Mutations in a nanobody designed against a Streptomyces STAS domain-containing protein

Target, a STAS domain-containing protein from Streptomyces: MEWEFGITVRRYGPAVHVTLAGELDLDSRSALDDLHAACGEGIDVLLCDMCHLTFMDVTGLHRLIDLARSADERGITFFAYN

Starting nanobody (VHH), numbered sequentially along the chain: QVKLEESGGGLVQAGRSLRLSCAASEHAFNADVMGWFRQAPGKERESVAVIFTSVGVTSYADSVKGRFTISRDNAKKTLYLQMNSLKPEDTAVYYCAADSGYPGSPPSWGQGTQVTVSS

This is the structural model for those sequences.
């Protein structure tokens, strides 16, 4: 029984709320690729909630930084918290 | 036990105001996201206004920006929706919701309150 990396994506009008759970590392790094697709037309803010994240290494951090950079290029305000 | 209970709906003339209330249990009130959703007959439920509780960020559907305001009273564990300048297209059942945001955890919903706006 192992905790696996999980992502929940919820759209609330112009806001996208993403919850990360488990371990964000080399093995789970591709799971964030789907978040770029979730940031479609009409999104003003992307909230990345890490309250359930149990571990994150340098690879995971780089993926979050890439997501933040991509959001900024699209004019989307990015929050990462908890 | 009731986790979320909406009140304050009713029939109102266009241009008038209503305030919806949602009494929440302590557990529901401590959710990561709380918000108001609405569903008009024959339409899908849509987000109206949400608050992301730990950062205090609010977000509104474009159709209600500038007219509706979401707020919370921590002492009363109550979520509010102030609805000003109501229009007939605001007619819907309004639902209070609370979402922990954790994968596999569904949101909690109230039973809904009807808002009907006459022209």
């Amino acid at each position: 029984m192992e905790w696996e990396f999980g992502i929940t994506v919820r759209r609330y009008g112009p806001a996208v709320h993403v919850t990360l759970a488990g371990e964000l590392d080399l093995d789970s790094r591709s799971a964030l690729d789907d978040l770029h697709a979730a940031c479609g037309e009409g999104i003003d803010v992307l909230l990345c909630d890490m309250c359930h994240l149990t571990f994150m290494d340098v690879t995971g951090l780089h993926r979050l930084i890439d997501l933040a950079r991509s959001a900024d290029e699209r004019g989307i305000t990015f929050f990462a918290y908890n | 036990q009731v986790k979320l209970e909406e009140s304050g709906g009713g029939l109102v003339q266009a241009g008038r105001s209503l305030r919806l209330s949602c009494a929440a249990s302590e557990h529901a009130f401590n959710a990561d996201v709380m918000g108001w959703f609405r569903q008009a007959p024959g339409k899908e439920r849509e987000s109206v206004a949400v608050i992301f509780t730990s950062v205090g960020v609010t977000s509104y559907a474009d159709s209600v920006k500038g007219r509706f305001t979401i707020s919370r009273d921590n002492a009363k564990k109550t979520l509010y929706l102030q609805m000003n300048s109501l229009k007939p297209e605001d007619t819907a059942v309004y639902y209070c919701a609370a979402d922990s945001g954790y994968p596999g955890s569904p949101p909690s919903w109230g039973q809904g309150t009807q808002v009907t706006v006459s022209s």

All structures and outcomes described here were predicted by computation, and none was tested experimentally.

Round 1. D32E+S54I+S59E was applied to the starting nanobody, the first parent sequence. In CDR1, Asp32 lay near the like-charged target Asp49. In CDR2, Ser54 grazed target Tyr81 and Asn82, and Ser59 grazed target Tyr12, Pro14 and Ala15. With these mutations, the modelled binder appeared to hold the target about as tightly as before. Ile54 rested against target Tyr81, and Glu59 against target Pro14, Ala15 and Val45. However, Glu32 remained near target Asp49 and Glu59 approached target Asp44, so repulsion may have offset the added packing. The parent sequence was kept.

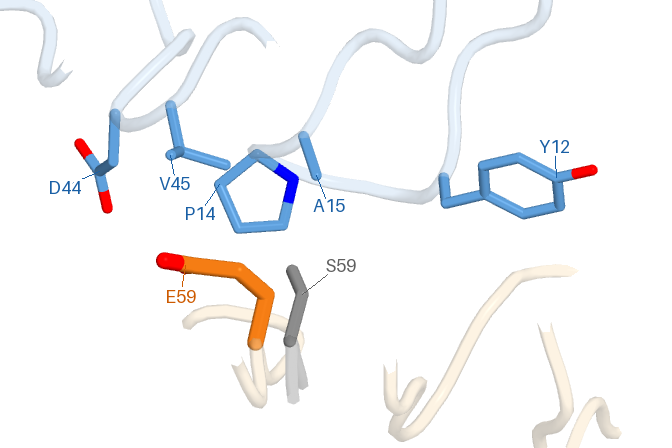
S59E with target Tyr12, Pro14, Ala15, Asp44 and Val45, showing the old side chain in gray, the new one in orange and target residues in blue. The close-ups each come from a single predicted structure, whose polar contacts are dashed; the description keeps to bonds found in a majority of the models.

Round 2. F52M+V55P+G101T altered CDR2 and CDR3. Binder Phe52 had packed against target Tyr12, Ala15, His17 and Leu47, and binder Val55 against target Tyr81, while the Gly101 backbone had hydrogen-bonded to target Thr19. The combination impaired predicted binding. The variant could not be placed reliably, so its contacts were unknown. Loss of the aromatic ring or new restrictions on the loop backbones could have been responsible, and the mutations were discarded.

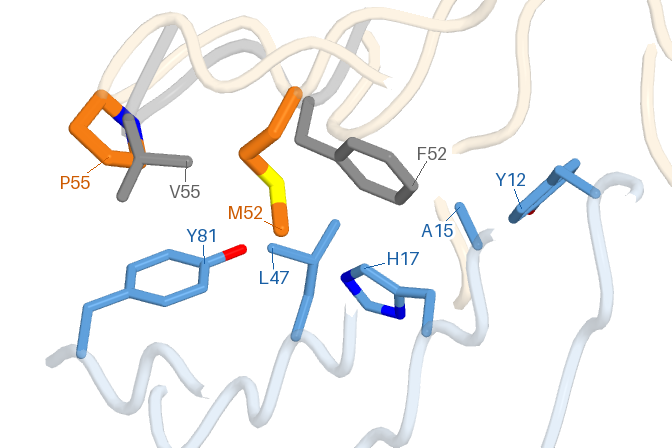
F52M and V55P with target Tyr12, Ala15, His17, Leu47 and Tyr81.

Round 3. Y102F removed the hydroxyl from CDR3 Tyr102, which lay against target His52. With Y102F, the binder was expected to bind about as tightly. Phe102 made the same contact, suggesting that the ring sufficed and the hydroxyl contributed little. The parent sequence was unchanged.

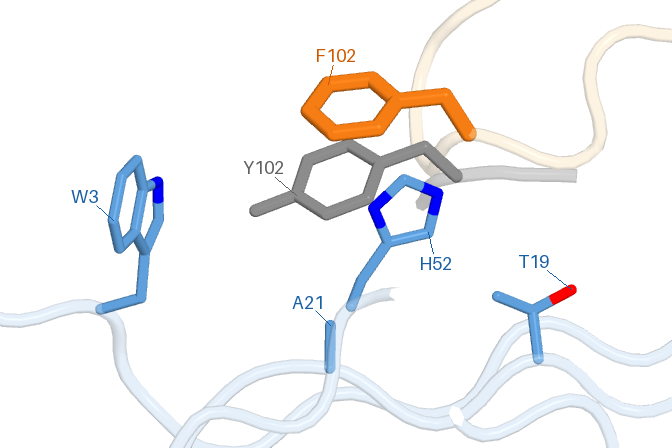
Y102F with target Trp3, Thr19, Ala21 and His52.

Round 4. P107W replaced a CDR3 proline that only brushed target Arg10. With P107W, the predicted complex seemed more loosely bound. No dependable binding geometry emerged to explain this, although the proline may have shaped the loop, or tryptophan may have been too bulky. The mutation was dropped.

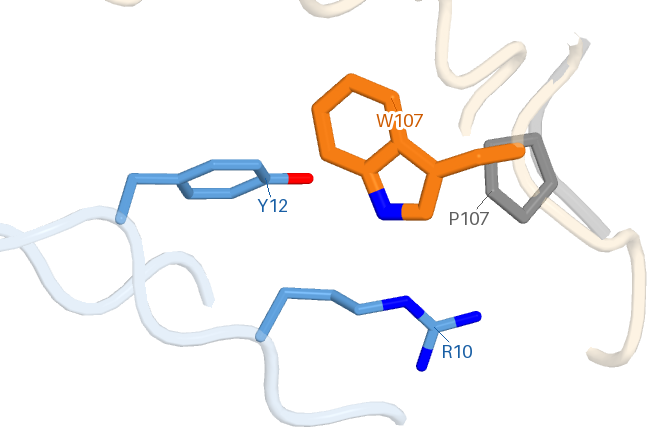
P107W laid onto the parent pose, with target Arg10 and Tyr12.

Round 5. D99E lengthened CDR3 Asp99, which formed a salt bridge with target Arg10 and a hydrogen bond to target Tyr12. With D99E, the binder appeared in the prediction to bind the target more tightly. Glu99 preserved both interactions and also packed against target Arg10. The extra methylene probably let the same charge reach its partners while burying more surface. This variant became the parent sequence.

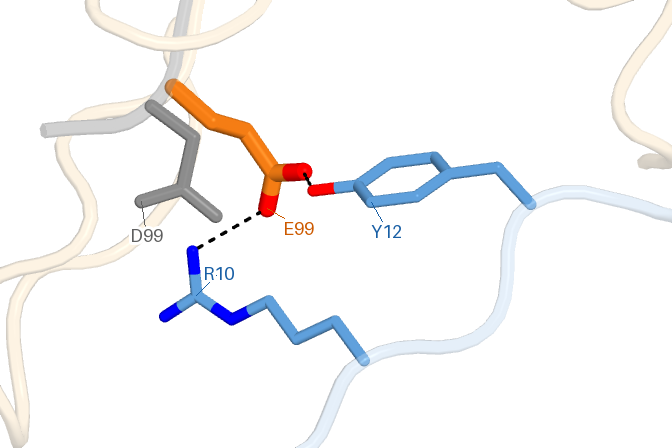
D99E with target Arg10 and Tyr12.

Round 6. P103H changed CDR3 Pro103, which in the new parent sequence made only glancing contact with target Thr8. The mutation did little to predicted binding. His103 found no consistent partner, although neighbouring Tyr102 gained packing against target Thr19. The side chain at position 103 therefore seemed to matter little, and the parent sequence was retained.

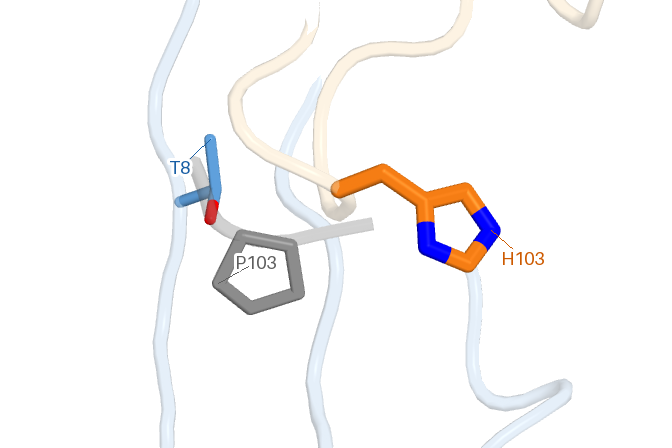
P103H with target Thr8.

Round 7. S59A+Y102F+P103H combined a CDR2 mutation with two CDR3 mutations already tried singly. Binder Ser59 had lightly touched target Tyr12, Pro14 and Ala15, Tyr102 had leaned on target His52, and Pro103 had grazed target Thr8. With all three, the binder was expected to bind more tightly. The pose shifted: Ala59 nestled against target Pro14, Ala15, Asp44 and Val45, Phe102 moved onto target Tyr12 and His17, and His103 had no lasting contact. Binder Val50 moved from target Tyr12 to Pro14, and the binder's Tyr60 backbone gained a hydrogen bond to target Asp44. Binder Phe37 left target Tyr12, and binder Asp32 no longer sat near target Asp49. Because the CDR3 mutations had each been neutral, the small, nonpolar alanine plausibly allowed a closer fit, but it was not tested alone and the three may have acted together. All were carried forward.

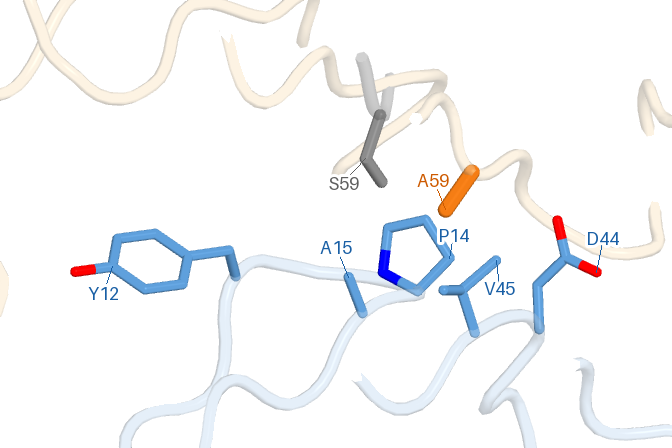
S59A with target Tyr12, Pro14, Ala15, Asp44 and Val45.

Round 8. F52T+E99D+G101A changed binder Phe52, which contacted target Tyr12, Ala15, His17 and Leu47; Glu99, which paired with target Arg10; and Gly101, which skimmed target Tyr12. With these mutations, the computed complex seemed more loosely bound. In a shifted pose, Thr52 reached only target Leu47 and Tyr81, and binder Ala59 lost target Pro14 and Ala15. Asp99 kept the salt bridge and both packed against and hydrogen-bonded to target Tyr12, while Ala101 met target Arg10. Such gains apparently did not offset the lost CDR2 packing and the return of binder Asp32 toward target Asp49. The parent sequence stood.

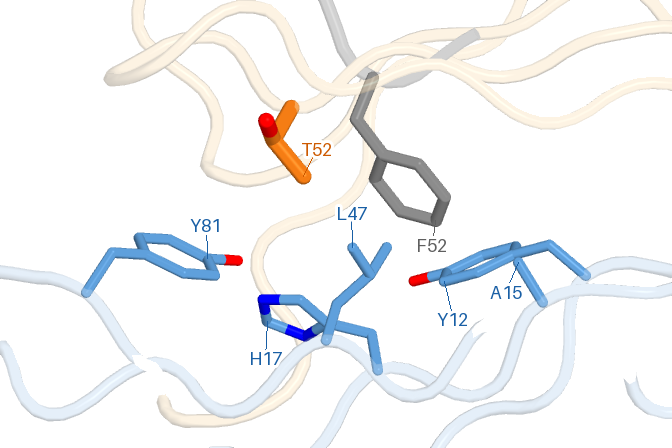
F52T with target Tyr12, Ala15, His17, Leu47 and Tyr81.

Round 9. F102G removed the CDR3 ring that lay against target Tyr12 and His17. With F102G, the modelled binder appeared to bind far less tightly, and its position on the target was uncertain. Since tyrosine and phenylalanine had both served here, the likely cause was lost aromatic packing, perhaps compounded by a more flexible loop. Phe102 was retained.

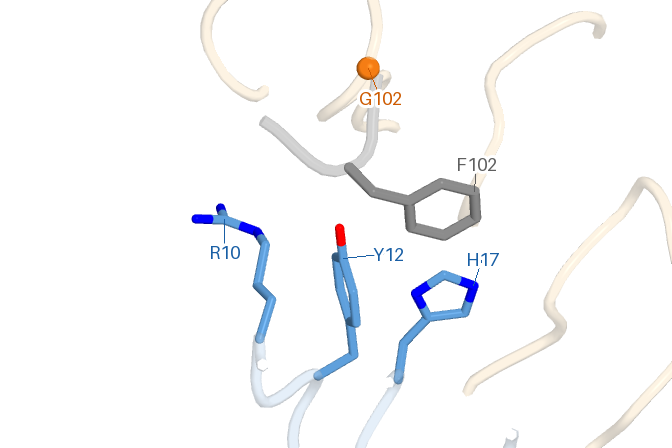
F102G laid onto the parent pose, with target Arg10, Tyr12 and His17.

Round 10. V50T+T58Q+G101N replaced CDR2 Val50, which packed against target Pro14, together with CDR2 Thr58 and CDR3 Gly101, which grazed target Val45 and Tyr12, respectively. The set weakened predicted binding. The binder shifted, leaving Thr50 against target Tyr12 and Gln58 without a stable partner, while Asn101 packed against and hydrogen-bonded to target His17. Binder Glu99 gained a hydrogen bond to target Tyr12 and Phe102 reached target His52, but Ala59 lost target Ala15, Asp44 and Val45. The new hydrogen bonds may have been worth less than the close fit around Ala59. The set was not adopted.

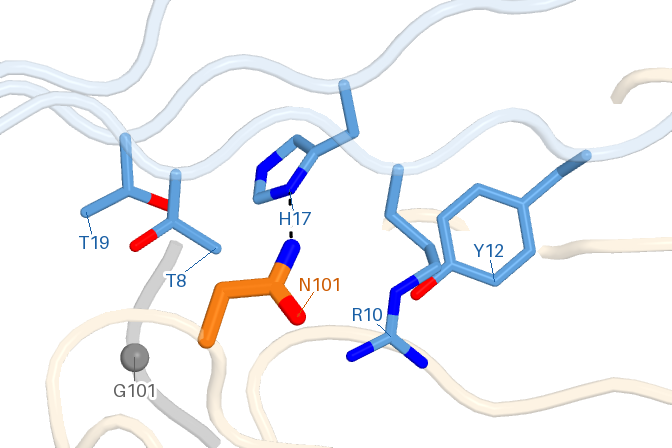
G101N with target Thr8, Arg10, Tyr12, His17 and Thr19, the parent binder laid onto the variant's pose.

Round 11. T58E+A59Q+E99Q altered binder Thr58, at the edge of target Val45; Ala59, seated against target Pro14, Ala15, Asp44 and Val45; and Glu99, the salt-bridge partner of target Arg10. With these mutations, the binder was expected to bind much less tightly. No reliable pose was obtained. Crowding at position 59, an added acid near target Asp44 and loss of charge at position 99 were all plausible causes that could not be separated. The parent sequence was kept.

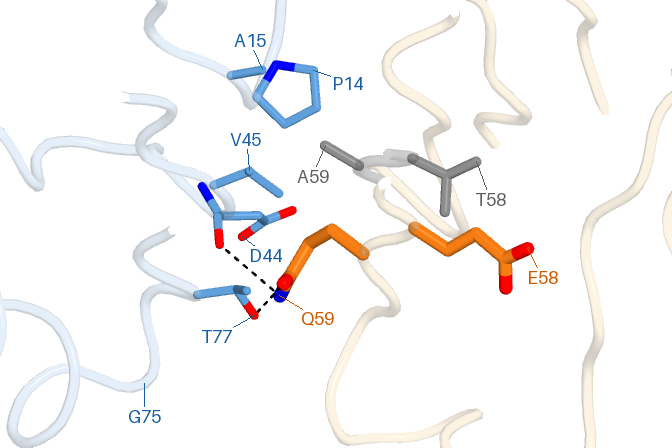
A59Q and T58E with target Pro14, Ala15, Asp44, Val45, Gly75 and Thr77.

Round 12. V57F enlarged CDR2 Val57, which rested on target Leu47 and Phe79. With V57F, the predicted complex seemed far more loosely bound and had no well-defined arrangement. Although this target patch was hydrophobic, it probably left room for a compact side chain and too little for a phenyl ring. Val57 was retained.

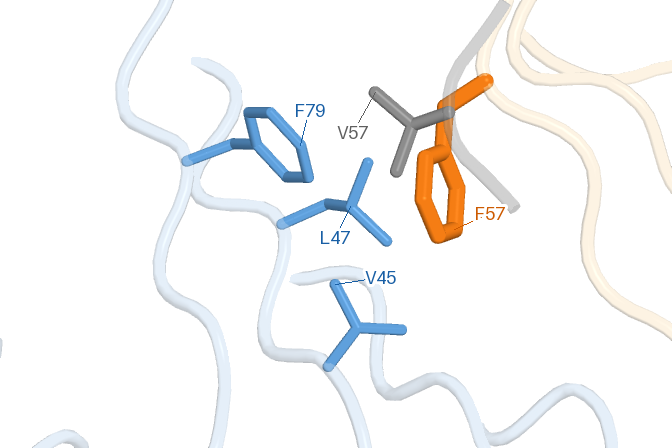
V57F with target Val45, Leu47 and Phe79.

Round 13. V33T+T58N+E99K changed one residue in each CDR. Binder Val33 had packed against target Tyr12, Thr58 had brushed target Val45, and Glu99 had paired with target Arg10. With these mutations, the binder appeared by computation to bind far less tightly. Its contacts could not be assigned with confidence. A positive lysine facing target Arg10 was a likely contributor, though a more polar residue at position 33 or the change at 58 could also have mattered. None was carried forward.

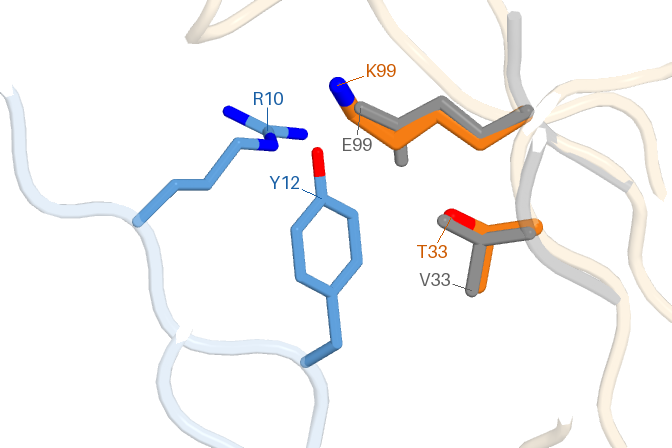
E99K and V33T laid onto the parent pose, with target Arg10 and Tyr12.

Round 14. F52Y added a hydroxyl to the CDR2 ring lying among target Tyr12, Ala15, His17 and Leu47. This small change was notable because it severely impaired predicted binding. No trustworthy pose remained, but the hydroxyl presumably lacked either space or a hydrogen-bond partner in the closely packed site. Together with the methionine and threonine variants, this suggested a specific preference for phenylalanine, which was kept.

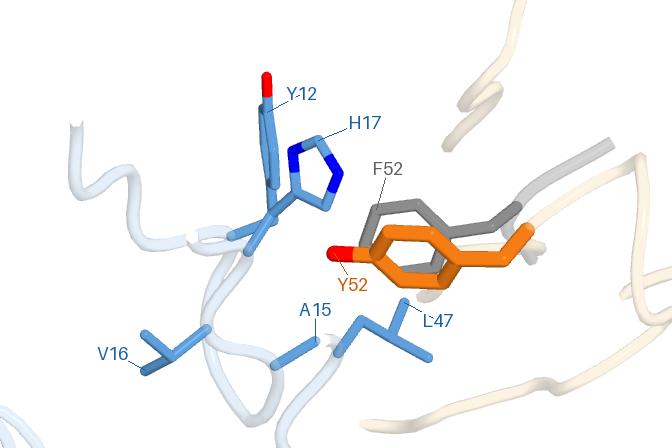
F52Y with target Tyr12, Ala15, Val16, His17 and Leu47.

Round 15. A59M lengthened the CDR2 side chain that sat against target Pro14, Ala15, Asp44 and Val45. With A59M, the binder was expected to bind much less tightly, and it could not be positioned with certainty. Glutamate had been tolerated here in round 1, but that preceded the change of pose in round 7. The later arrangement probably had space only for a small residue, consistent with the glutamine variant of round 11. Ala59 stayed.

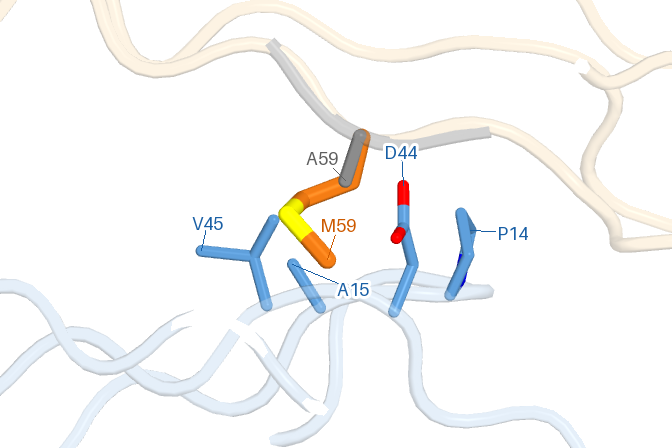
A59M laid onto the parent pose, with target Pro14, Ala15, Asp44 and Val45.

Round 16. P106F replaced a CDR3 proline that had no persistent contact with the target. With P106F, the modelled complex seemed more tightly bound. Phe106 packed against target Tyr12, and the Phe102 backbone gained a hydrogen bond to target Arg10. Binder Glu99 gave up its salt bridge with that arginine and instead packed against and hydrogen-bonded to target Tyr12. Fuller enclosure of this tyrosine probably outweighed the lost ion pair, and the mutation was adopted.

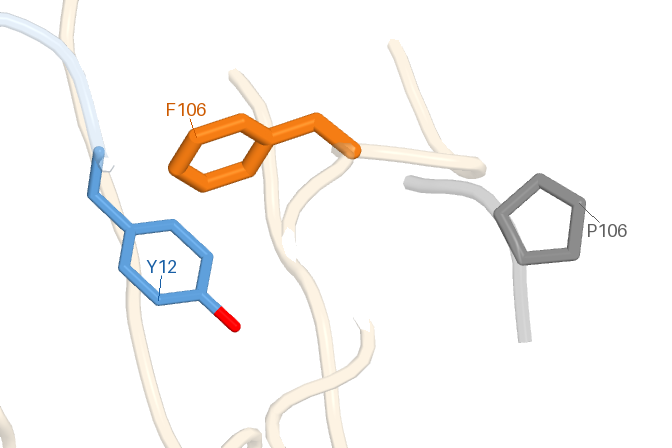
P106F with target Tyr12, the parent binder laid onto the variant's pose.

The best design overall carried S59A+D99E+Y102F+P103H+P106F. Its predicted binding was far better than that of the starting nanobody, although confidence in the modelled interface was moderate.

Final sequence: QVKLEESGGGLVQAGRSLRLSCAASEHAFNADVMGWFRQAPGKERESVAVIFTSVGVTAYADSVKGRFTISRDNAKKTLYLQMNSLKPEDTAVYYCAAESGFHGSFPSWGQGTQVTVSS

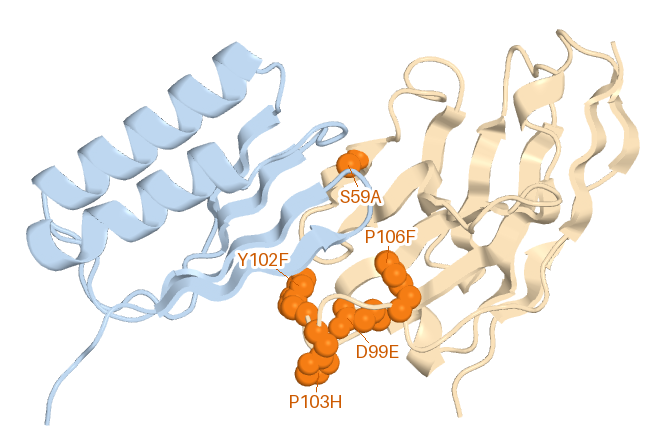
The whole final complex, with the target in pale blue, the binder in pale orange and side chains that differ from the start as orange spheres.

The predictions favored a binder that surrounded target Tyr12. In the final design, binder Val33, Phe52, Glu99, Phe102 and Phe106 packed against it, while Glu99 and the backbones of His103 and Gly104 supplied hydrogen bonds. Single mutations supported phenylalanine at binder position 52, an aromatic ring at 102 and phenylalanine over proline at 106. At position 99 they favored glutamate over aspartate, even though its salt bridge with target Arg10 did not persist.

Beside this aromatic cluster, the predictions favored compact nonpolar side chains: binder Val57 on target Leu47 and Phe79, and binder Ala59 against target Pro14, Ala15, Asp44 and Val45. Binder Val50 and Val55 added packing on target Pro14 and Tyr81, respectively, and the framework held target Asp44 through the Tyr60 backbone and a Lys65 salt bridge. The binder changes most clearly disfavored were a hydroxyl on the ring at 52, extra bulk at 57 or 59 in this pose, removal of the ring at 102, and tryptophan at 107. Removing or reversing the charge at 99 and replacing Gly101 also accompanied weaker predicted binding, but these were tested only alongside other mutations.